Interviewer: What surface does this minibinder cover?

Designer: A largely helical patch, rich in lysine and arginine, on an Rrf2 family nitric oxide-sensitive transcriptional repressor from Alphaproteobacteria. Every structure and binding outcome here is computed, not measured.

Interviewer: The target sequence is: MRLTKFTDYSLRVLMYAAMHEDRLVTIEETAEINAISRAHVKKVVMSLTRQGYLRGQRGRSGGFTLAMHPSQINLGKLIRQTEPDFRLVECLGPDNACALTPVCRLPRMMKRALAAFVAVFDAHTLADAITGKVTL

The 85-residue starting binder is: GYEAATLEEAIALLKKYLEDDLYLDAFEALQNAKLGEYSDENDDEWMRRFEKVDDAYDELSEKYKDDEDALIKELAKAMVDAYNN

Computed backbone of the complex, before any changes:
């Protein structure tokens, strides 16, 4: 199973901001430290700000910070917002063209596996994902 | 024509969002309306266009730093170009 690029980048951006709670962080520094393009970081920040996870100025000259304490950010809720349909295989998607679907039990098994995956994150916050504050 | 209607739409979106320095929200709205919503499947093409507008803003914002109306006009043209190419 693989998370989307957008979900992966969203988690990295949020963790970076959580590690630097005392200040605004910039698009540029976030892109450099995470090895993500500036454009993708901007796209992620735009989305996370609309969802209420980040605040501050976006765009070329802007900085951002968490809009709430990391302990208030449930990871399961976050992942559901950034992964709207969790496609593991074709047969779990709305565009399923697999001829075996009517007689296959794999879709139900995959749904249970996905539920177990998300349940791990439901039990944790962003604060749980970071081990401490970085001063370096 | 179609290009003219898209340009007017881009200008309207820029006027709505540029006050908050949110020009990429304007392009995102245009691109989603015309090419479909951002997704993992279209990420490469969607982000290529997004980056073109972001790069254009860097150049145009310096050139037109004292003329917001001109900035909006030229940025709208860049958005239409990125959408079409």
């Amino acid at each position: 199973m693989r998370l989307t690029k957008f979900t992966d980048y969203s988690l990295r951006v949020l963790m970076y901001a959580a590690m630097h709670e005392d200040r605004l962080v910039t698009i540029e520094e976030t892109a450099e430290i995470n090895a993500i393009s500036r454009a993708h970081v901007k796209k992620v920040v735009m989305s996370l700000t609309r969802q209420g996870y980040l605040r501050g100025q976006r765009g070329r000259s802007g900085g951002f910070t968490l809009a709430m304490h990391p302990s208030q950010i449930n990871l399961g809720k976050l992942i559901r917002q950034t992964e709207p349909d969790f496609r593991l295989v074709e047969c779990l998607g709305p565009d399923n063209a697999c001829a075996l679907t009517p007689v296959c039990r794999l879709p139900r098994m995959m749904k249970r596996a996905l539920a177990a995956f998300v349940a791990v994150f439901d039990a944790h916050t962003l604060a749980d994902a970071i081990t401490g504050k970085v001063t370096l | 024509g179609y290009e003219a209607a898209t340009l007017e739409e881009a200008i309207a979106l820029l006027k709505k969002y540029l006050e908050d320095d949110l020009y990429l929200d304007a392009f995102e709205a245009l691109q989603n309306a015309k090419l479909g919503e951002y997704s993992d499947e279209n990420d490469d093409e969607w982000m290529r266009r997004f980056e073109k507008v972001d790069d254009a803003y860097d150049e145009l914002s310096e050139k037109y730093k004292d003329d917001e109306d001109a900035l909006i006009k030229e940025l709208a043209k860049a958005m239409v170009d990125a959408y079409n190419n």

Binder Glu41 sits in a loop, with no steady target contact. Good or bad for binding: E41Q?

Designer: Neither good nor bad, by prediction. Glutamine makes no lasting contact either, so this charge probably matters little. The parent sequence, meaning the best design so far, stays unchanged.

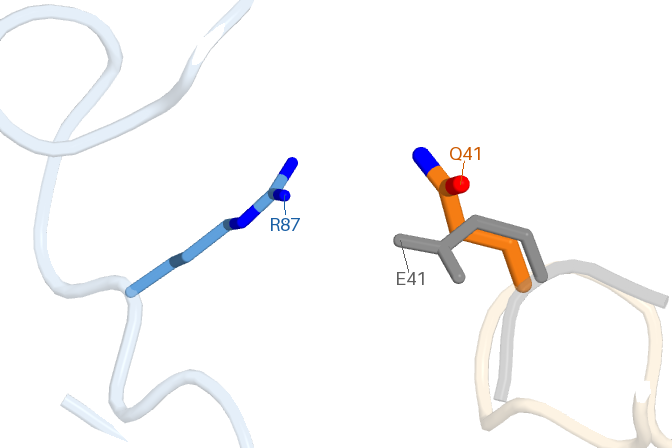
E41Q near target Arg87, with the old side chain gray, the new one orange and target residues blue. The close-ups each come from a single predicted structure, whose polar contacts are dashed; the text follows the consensus of the predictions, so the two can differ.

Interviewer: Tyr23, in binder helix 2, only grazes target Lys42. Does Y23D leave binding intact?

Designer: No, it is predicted to impair binding severely, and the mutant has no reliable pose. That faint contact doesn't explain the loss; perhaps the ring supports the binder's own fold.

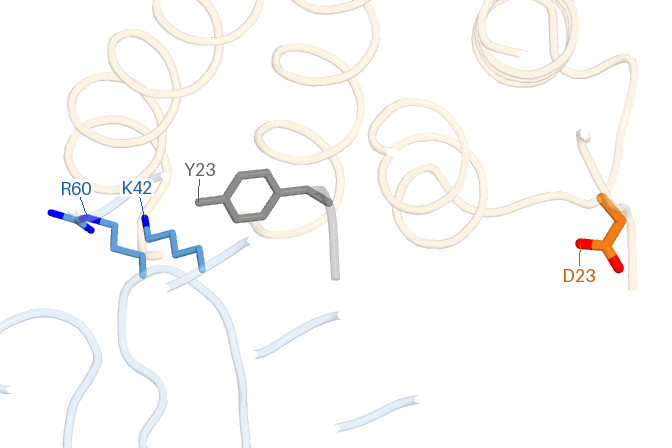
Y23D laid onto the parent's pose, with target Lys42 and Arg60.

Interviewer: Also in helix 2, Glu28 forms salt bridges with target Lys43 and Arg50 and rests against Met46. Is the E28H mutant predicted to bind more strongly?

Designer: No, it appears to bind far more weakly, with no convincing placement. Histidine is mostly neutral and probably cannot hold two positive side chains as glutamate does.

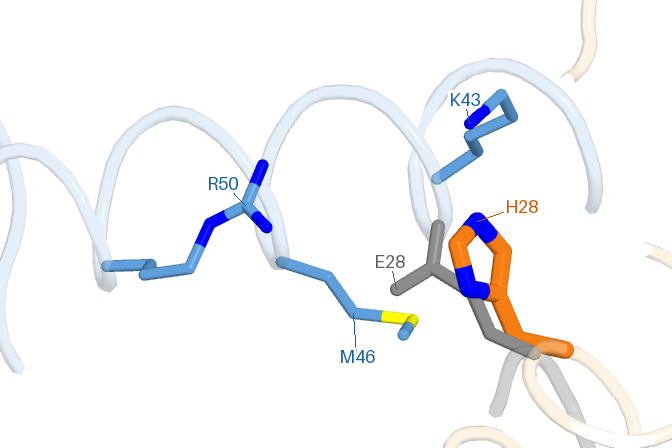
E28H with target Lys43, Met46 and Arg50.

Interviewer: Met47, in binder helix 3, lies against target Ala39, His40 and Lys43. Good or bad for binding: M47L?

Designer: Bad, in the prediction. Leucine keeps those neighbors, but binder Leu24, Asp44 and Glu51 lose their respective contacts with target Lys42, Lys5 and Ala39. Its branched shape may shift how the binder sits.

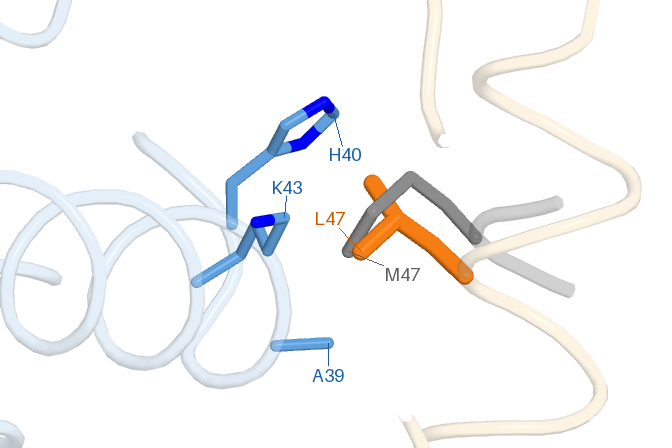
M47L with target Ala39, His40 and Lys43.

Interviewer: Phe50, on the same helix, presses against target Lys43 and Met46. Does F50D leave binding intact?

Designer: No, it impairs predicted binding. Aspartate only brushes target Ala39. Hydrogen bonds to target Lys42 and Ser37 appear elsewhere, but other contacts with Met46 and Lys5 go. The polar gains apparently cannot replace the ring's broad nonpolar surface.

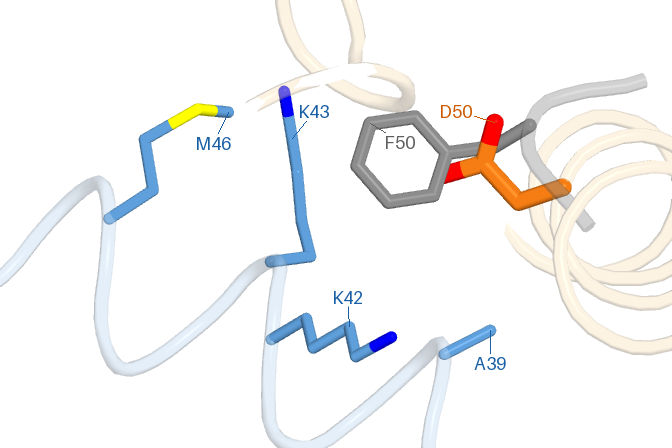
F50D with target Ala39, Lys42, Lys43 and Met46.

Interviewer: Back to binder Glu28, which bridges target Lys43 and Arg50. Is the E28R mutant predicted to bind more strongly?

Designer: No, it appears to bind much more weakly, and no dependable pose emerges. Reversing the charge probably turns attraction into repulsion.

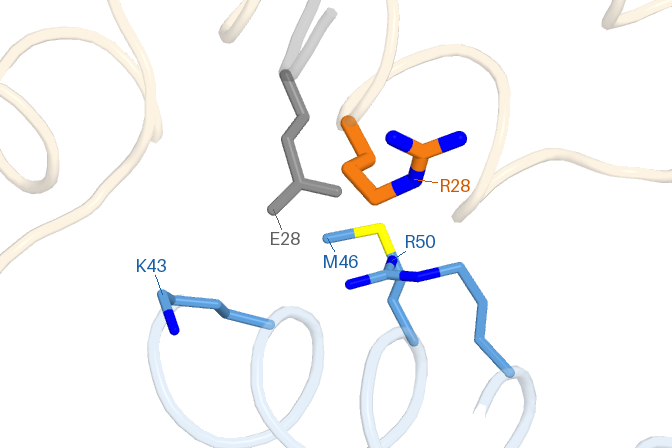
E28R with target Lys43, Met46 and Arg50.

Interviewer: Asp54, in binder helix 3, leans on target Lys42 and forms a salt bridge with it. Good or bad for binding: D54E?

Designer: Bad, as modelled. Glutamate keeps those contacts and adds a bridge to target Arg38, while binder Asp44 loses its bridge to Lys5. The contacts don't clearly explain the decline, but an added salt bridge evidently guarantees nothing.

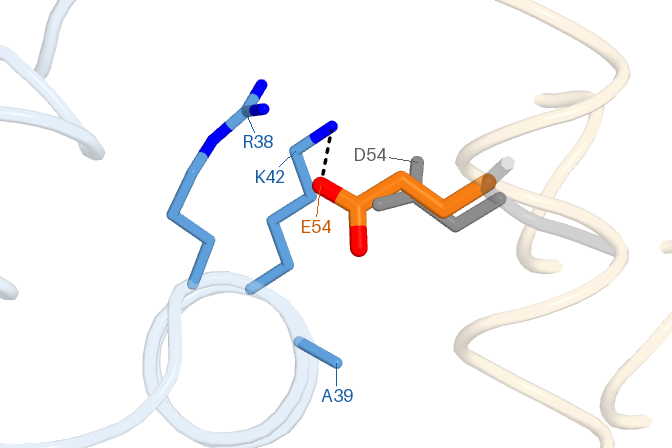
D54E with target Arg38, Ala39 and Lys42.

Interviewer: Asp43, early in that helix, lies against target Lys5, pairs with its charge and hydrogen-bonds to His40. Does D43T leave binding intact?

Designer: No, it is expected to impair binding. Threonine hardly reaches either partner. Binder Tyr38 gains a hydrogen bond to target His40, but binder Asp40 loses its bond to the Lys5 backbone. The carboxylate seems to anchor this corner.

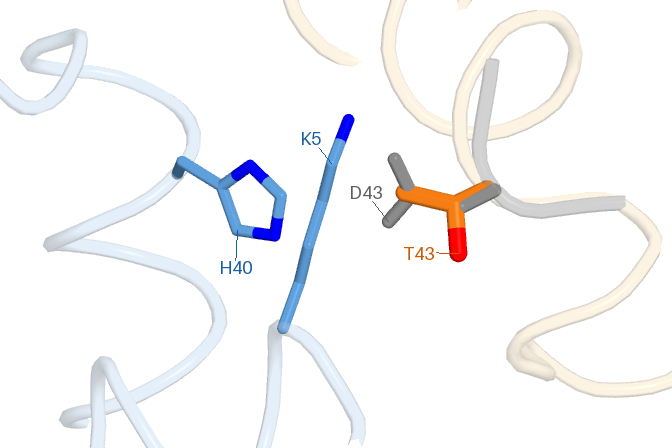
D43T with target Lys5 and His40.

Interviewer: Trp46, also in binder helix 3, rests on target Lys43. Is the W46F mutant predicted to bind more strongly?

Designer: No, it appears to bind more weakly, and its placement is uncertain. A smaller ring may cover the lysine's hydrocarbon stem less well, or give neighboring binder residues less support.

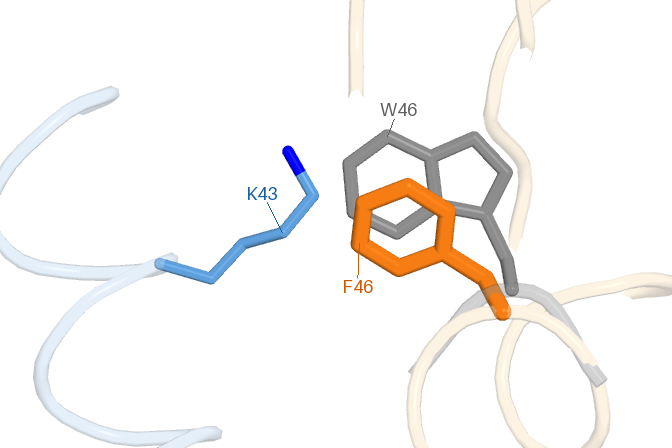
W46F with target Lys43.

Interviewer: Return to binder Asp54, salt-bridged to target Lys42. Good or bad for binding: D54T?

Designer: Good, by prediction, so D54T joins the parent sequence. Threonine still touches Lys42 without the salt bridge, while binder Leu24 and Asp44 lose contacts with target Lys42 and Lys5, respectively. Those losses don't explain a gain. Given the glutamate result, a compact, neutral residue may suit this spot.

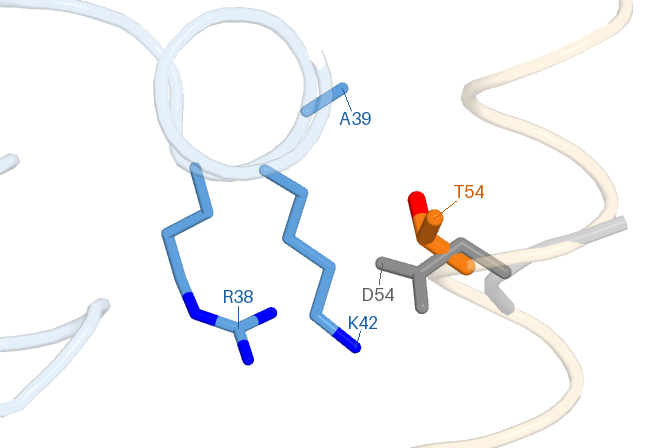
D54T with target Arg38, Ala39 and Lys42.

Interviewer: Tyr38, in a binder loop, nestles against target Phe6 and Lys43. Does Y38N leave binding intact?

Designer: No, computed binding weakens. Asparagine only skims Lys43 and loses Phe6, suggesting that the loop needs a large ring to reach across.

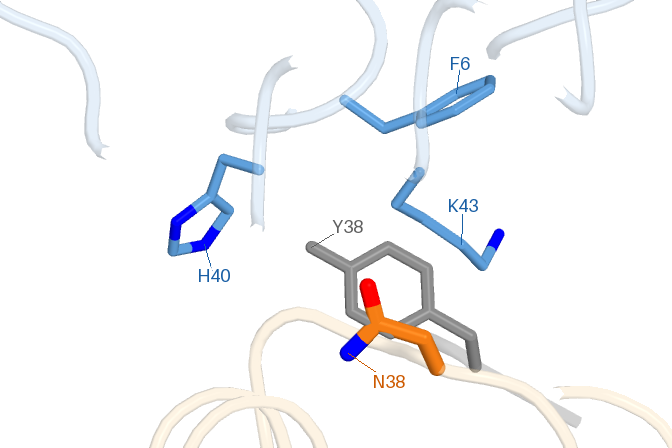
Y38N with target Phe6, His40 and Lys43.

Interviewer: Asp58, in binder helix 3, now forms a salt bridge with target Arg38. Is the D58W mutant predicted to bind more strongly?

Designer: No, it appears comparable, and the mutation is not kept. Tryptophan lies against the target's own Glu28, Arg38 and Arg60, with a backbone hydrogen bond to Arg60. Binder Leu24 and Phe50 also gain contact with target Lys42. The extra packing may just offset the lost bridge.

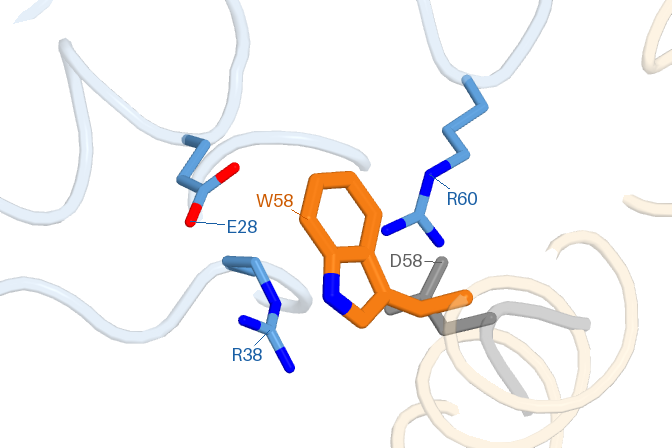
D58W with target Glu28, Arg38 and Arg60.

Interviewer: With D54T in place, binder Glu28 still contacts target Lys43, Met46 and Arg50. Good or bad for binding: E28R in this background?

Designer: Bad: predicted binding again falls sharply. The arginine sits near target Arg50, which supports repulsion as the cause. Binder Tyr38 also loses target Phe6, and binder Asp58 its bridge to Arg38.

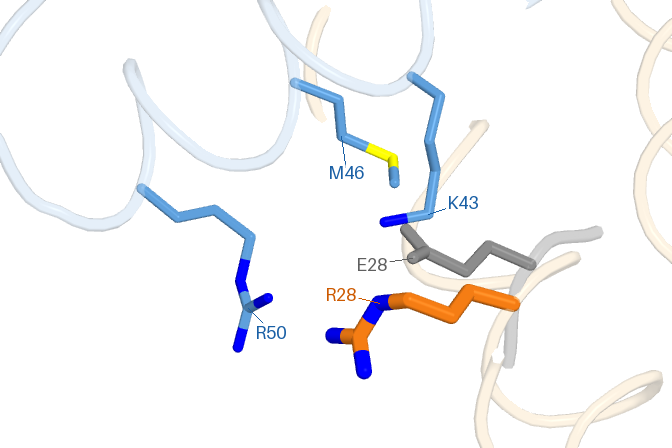
E28R in the D54T background, with target Lys43, Met46 and Arg50.

Interviewer: Binder Trp46 still lies along target Lys43. Does W46E leave binding intact?

Designer: No, it is predicted to impair binding greatly, leaving no trustworthy pose. An acid beside a lysine sounds attractive, but glutamate lacks the broad, flat surface of tryptophan. Together with the phenylalanine result, this suggests that ring size matters more here than opposite charge.

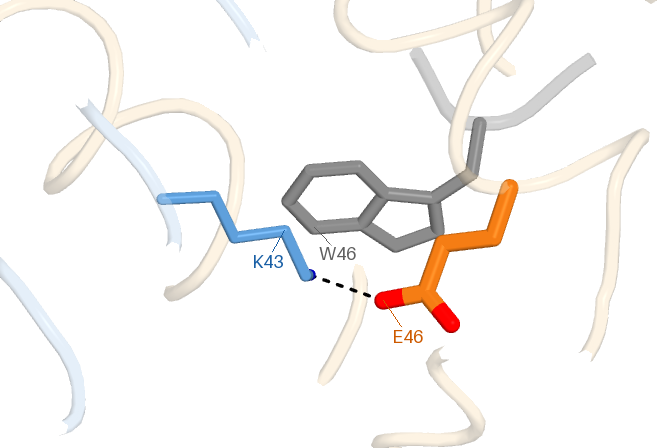
W46E with target Lys43.

Interviewer: Asp40, in the binder loop, touches target Thr4 and hydrogen-bonds to the Lys5 backbone. Is the D40Y mutant predicted to bind more strongly?

Designer: No, it appears to bind more weakly. Tyrosine keeps Thr4 and reaches target Pro84, and binder Leu24 regains target Lys42, but the hydrogen bond is gone. That short polar link seems worth more than the added bulk.

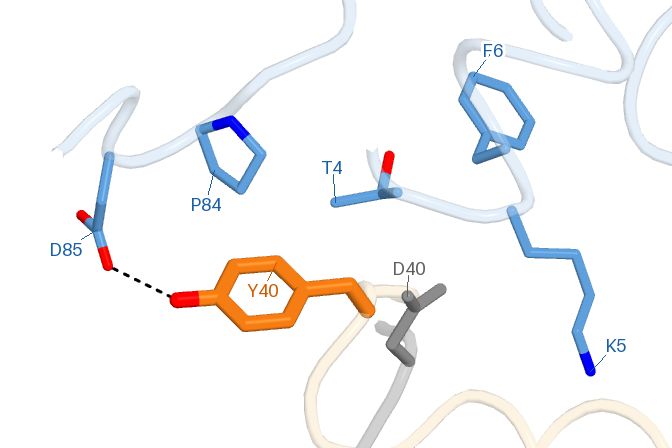
D40Y with target Thr4, Lys5, Phe6, Pro84 and Asp85.

Interviewer: In the same loop, binder Tyr38 sits against target Phe6 and Lys43. Good or bad for binding: Y38W?

Designer: Good, as modelled, and Y38W joins D54T in the parent sequence. Tryptophan keeps both partners and adds target Lys5, His40 and Val44. Its double ring probably fills the space between the two target helices more completely, which also fits the loss seen with the smaller asparagine.

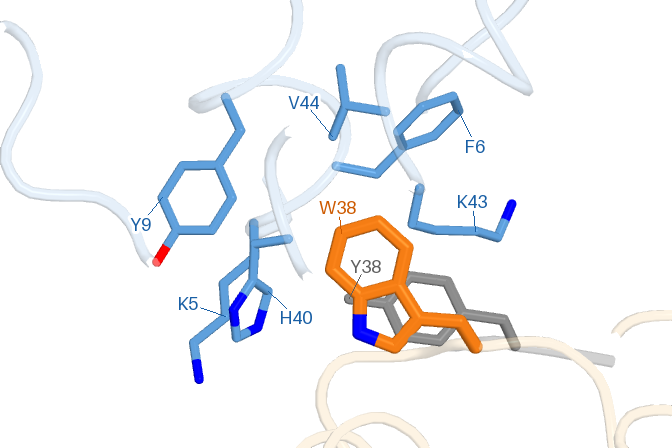
Y38W with target Lys5, Phe6, Tyr9, His40, Lys43 and Val44.

Interviewer: In this new parent sequence, binder Glu28 retains its bridges to target Lys43 and Arg50 and its contact with Met46. Does E28K leave binding intact?

Designer: No, it impairs computed binding. Lysine still touches target Lys43, but places a positive charge near both that residue and Arg50. Binder Phe50 also loses target Met46. Every replacement at this position removes the negative charge, which is the likeliest shared reason for the losses.

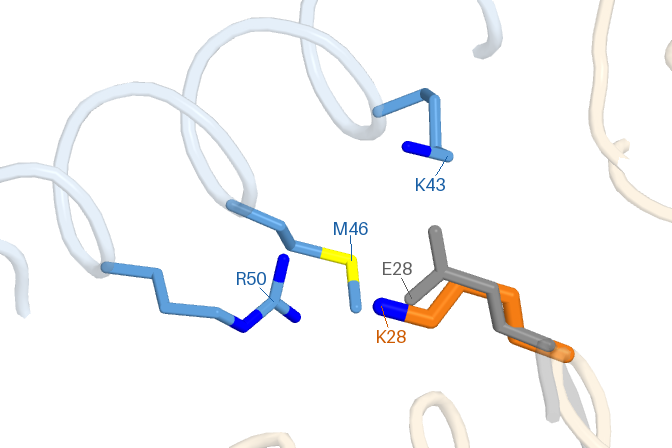
E28K with target Lys43, Met46 and Arg50.

Interviewer: Binder Phe50 now spans target Ala39, Lys42, Lys43 and Met46. Is the F50V mutant predicted to bind more strongly?

Designer: No, it appears to bind far more weakly. Valine makes only glancing contact with target Ala39, which binder Glu51 no longer reaches. Binder Thr54 and Asp58 pick up contacts with target Lys42, apparently without compensating. Since valine and aspartate both fall short, the ring's reach seems to matter, beyond simply being nonpolar.

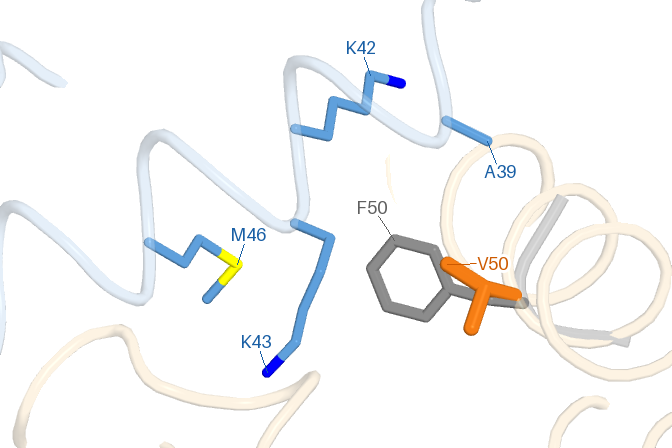
F50V with target Ala39, Lys42, Lys43 and Met46.

Interviewer: Which design comes out best overall?

Designer: The Y38W+D54T mutant. It is predicted to bind far better than the starting binder, and its interface is modelled with confidence. Its sequence is: GYEAATLEEAIALLKKYLEDDLYLDAFEALQNAKLGEWSDENDDEWMRRFEKVTDAYDELSEKYKDDEDALIKELAKAMVDAYNN

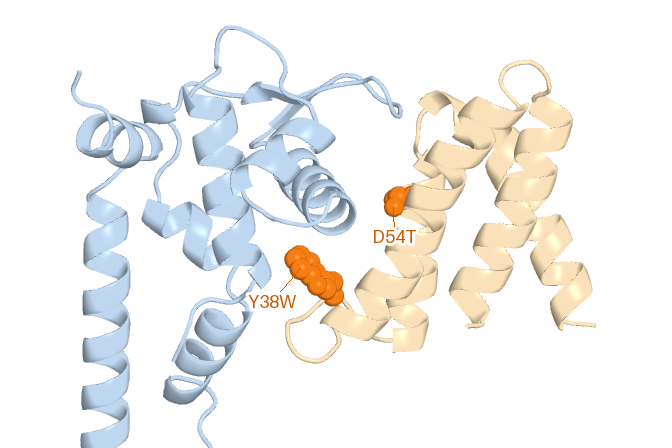
The whole final complex, with the target pale blue, the binder pale orange and the Y38W+D54T side chains as orange spheres.

Interviewer: So what does this target want from a binder?

Designer: The predictions favor precisely placed acids around a core of large side chains. On the binder, that means glutamate at 28 for target Lys43 and Arg50, aspartate at 43 for target Lys5 and His40, and aspartate at 40 for the Lys5 backbone. The core clusters around target Lys43, with tryptophan at binder positions 38 and 46, flexible methionine at 47 and phenylalanine at 50.

They also favor compact threonine over either acid at binder position 54, and keeping Tyr23 despite its faint contact. Positions 41 and 58 each tolerate the one mutation tried. They disfavor removing or reversing the charge at 28, shrinking the aromatic residues, and trading a ring for an acid merely because the target surface is positive.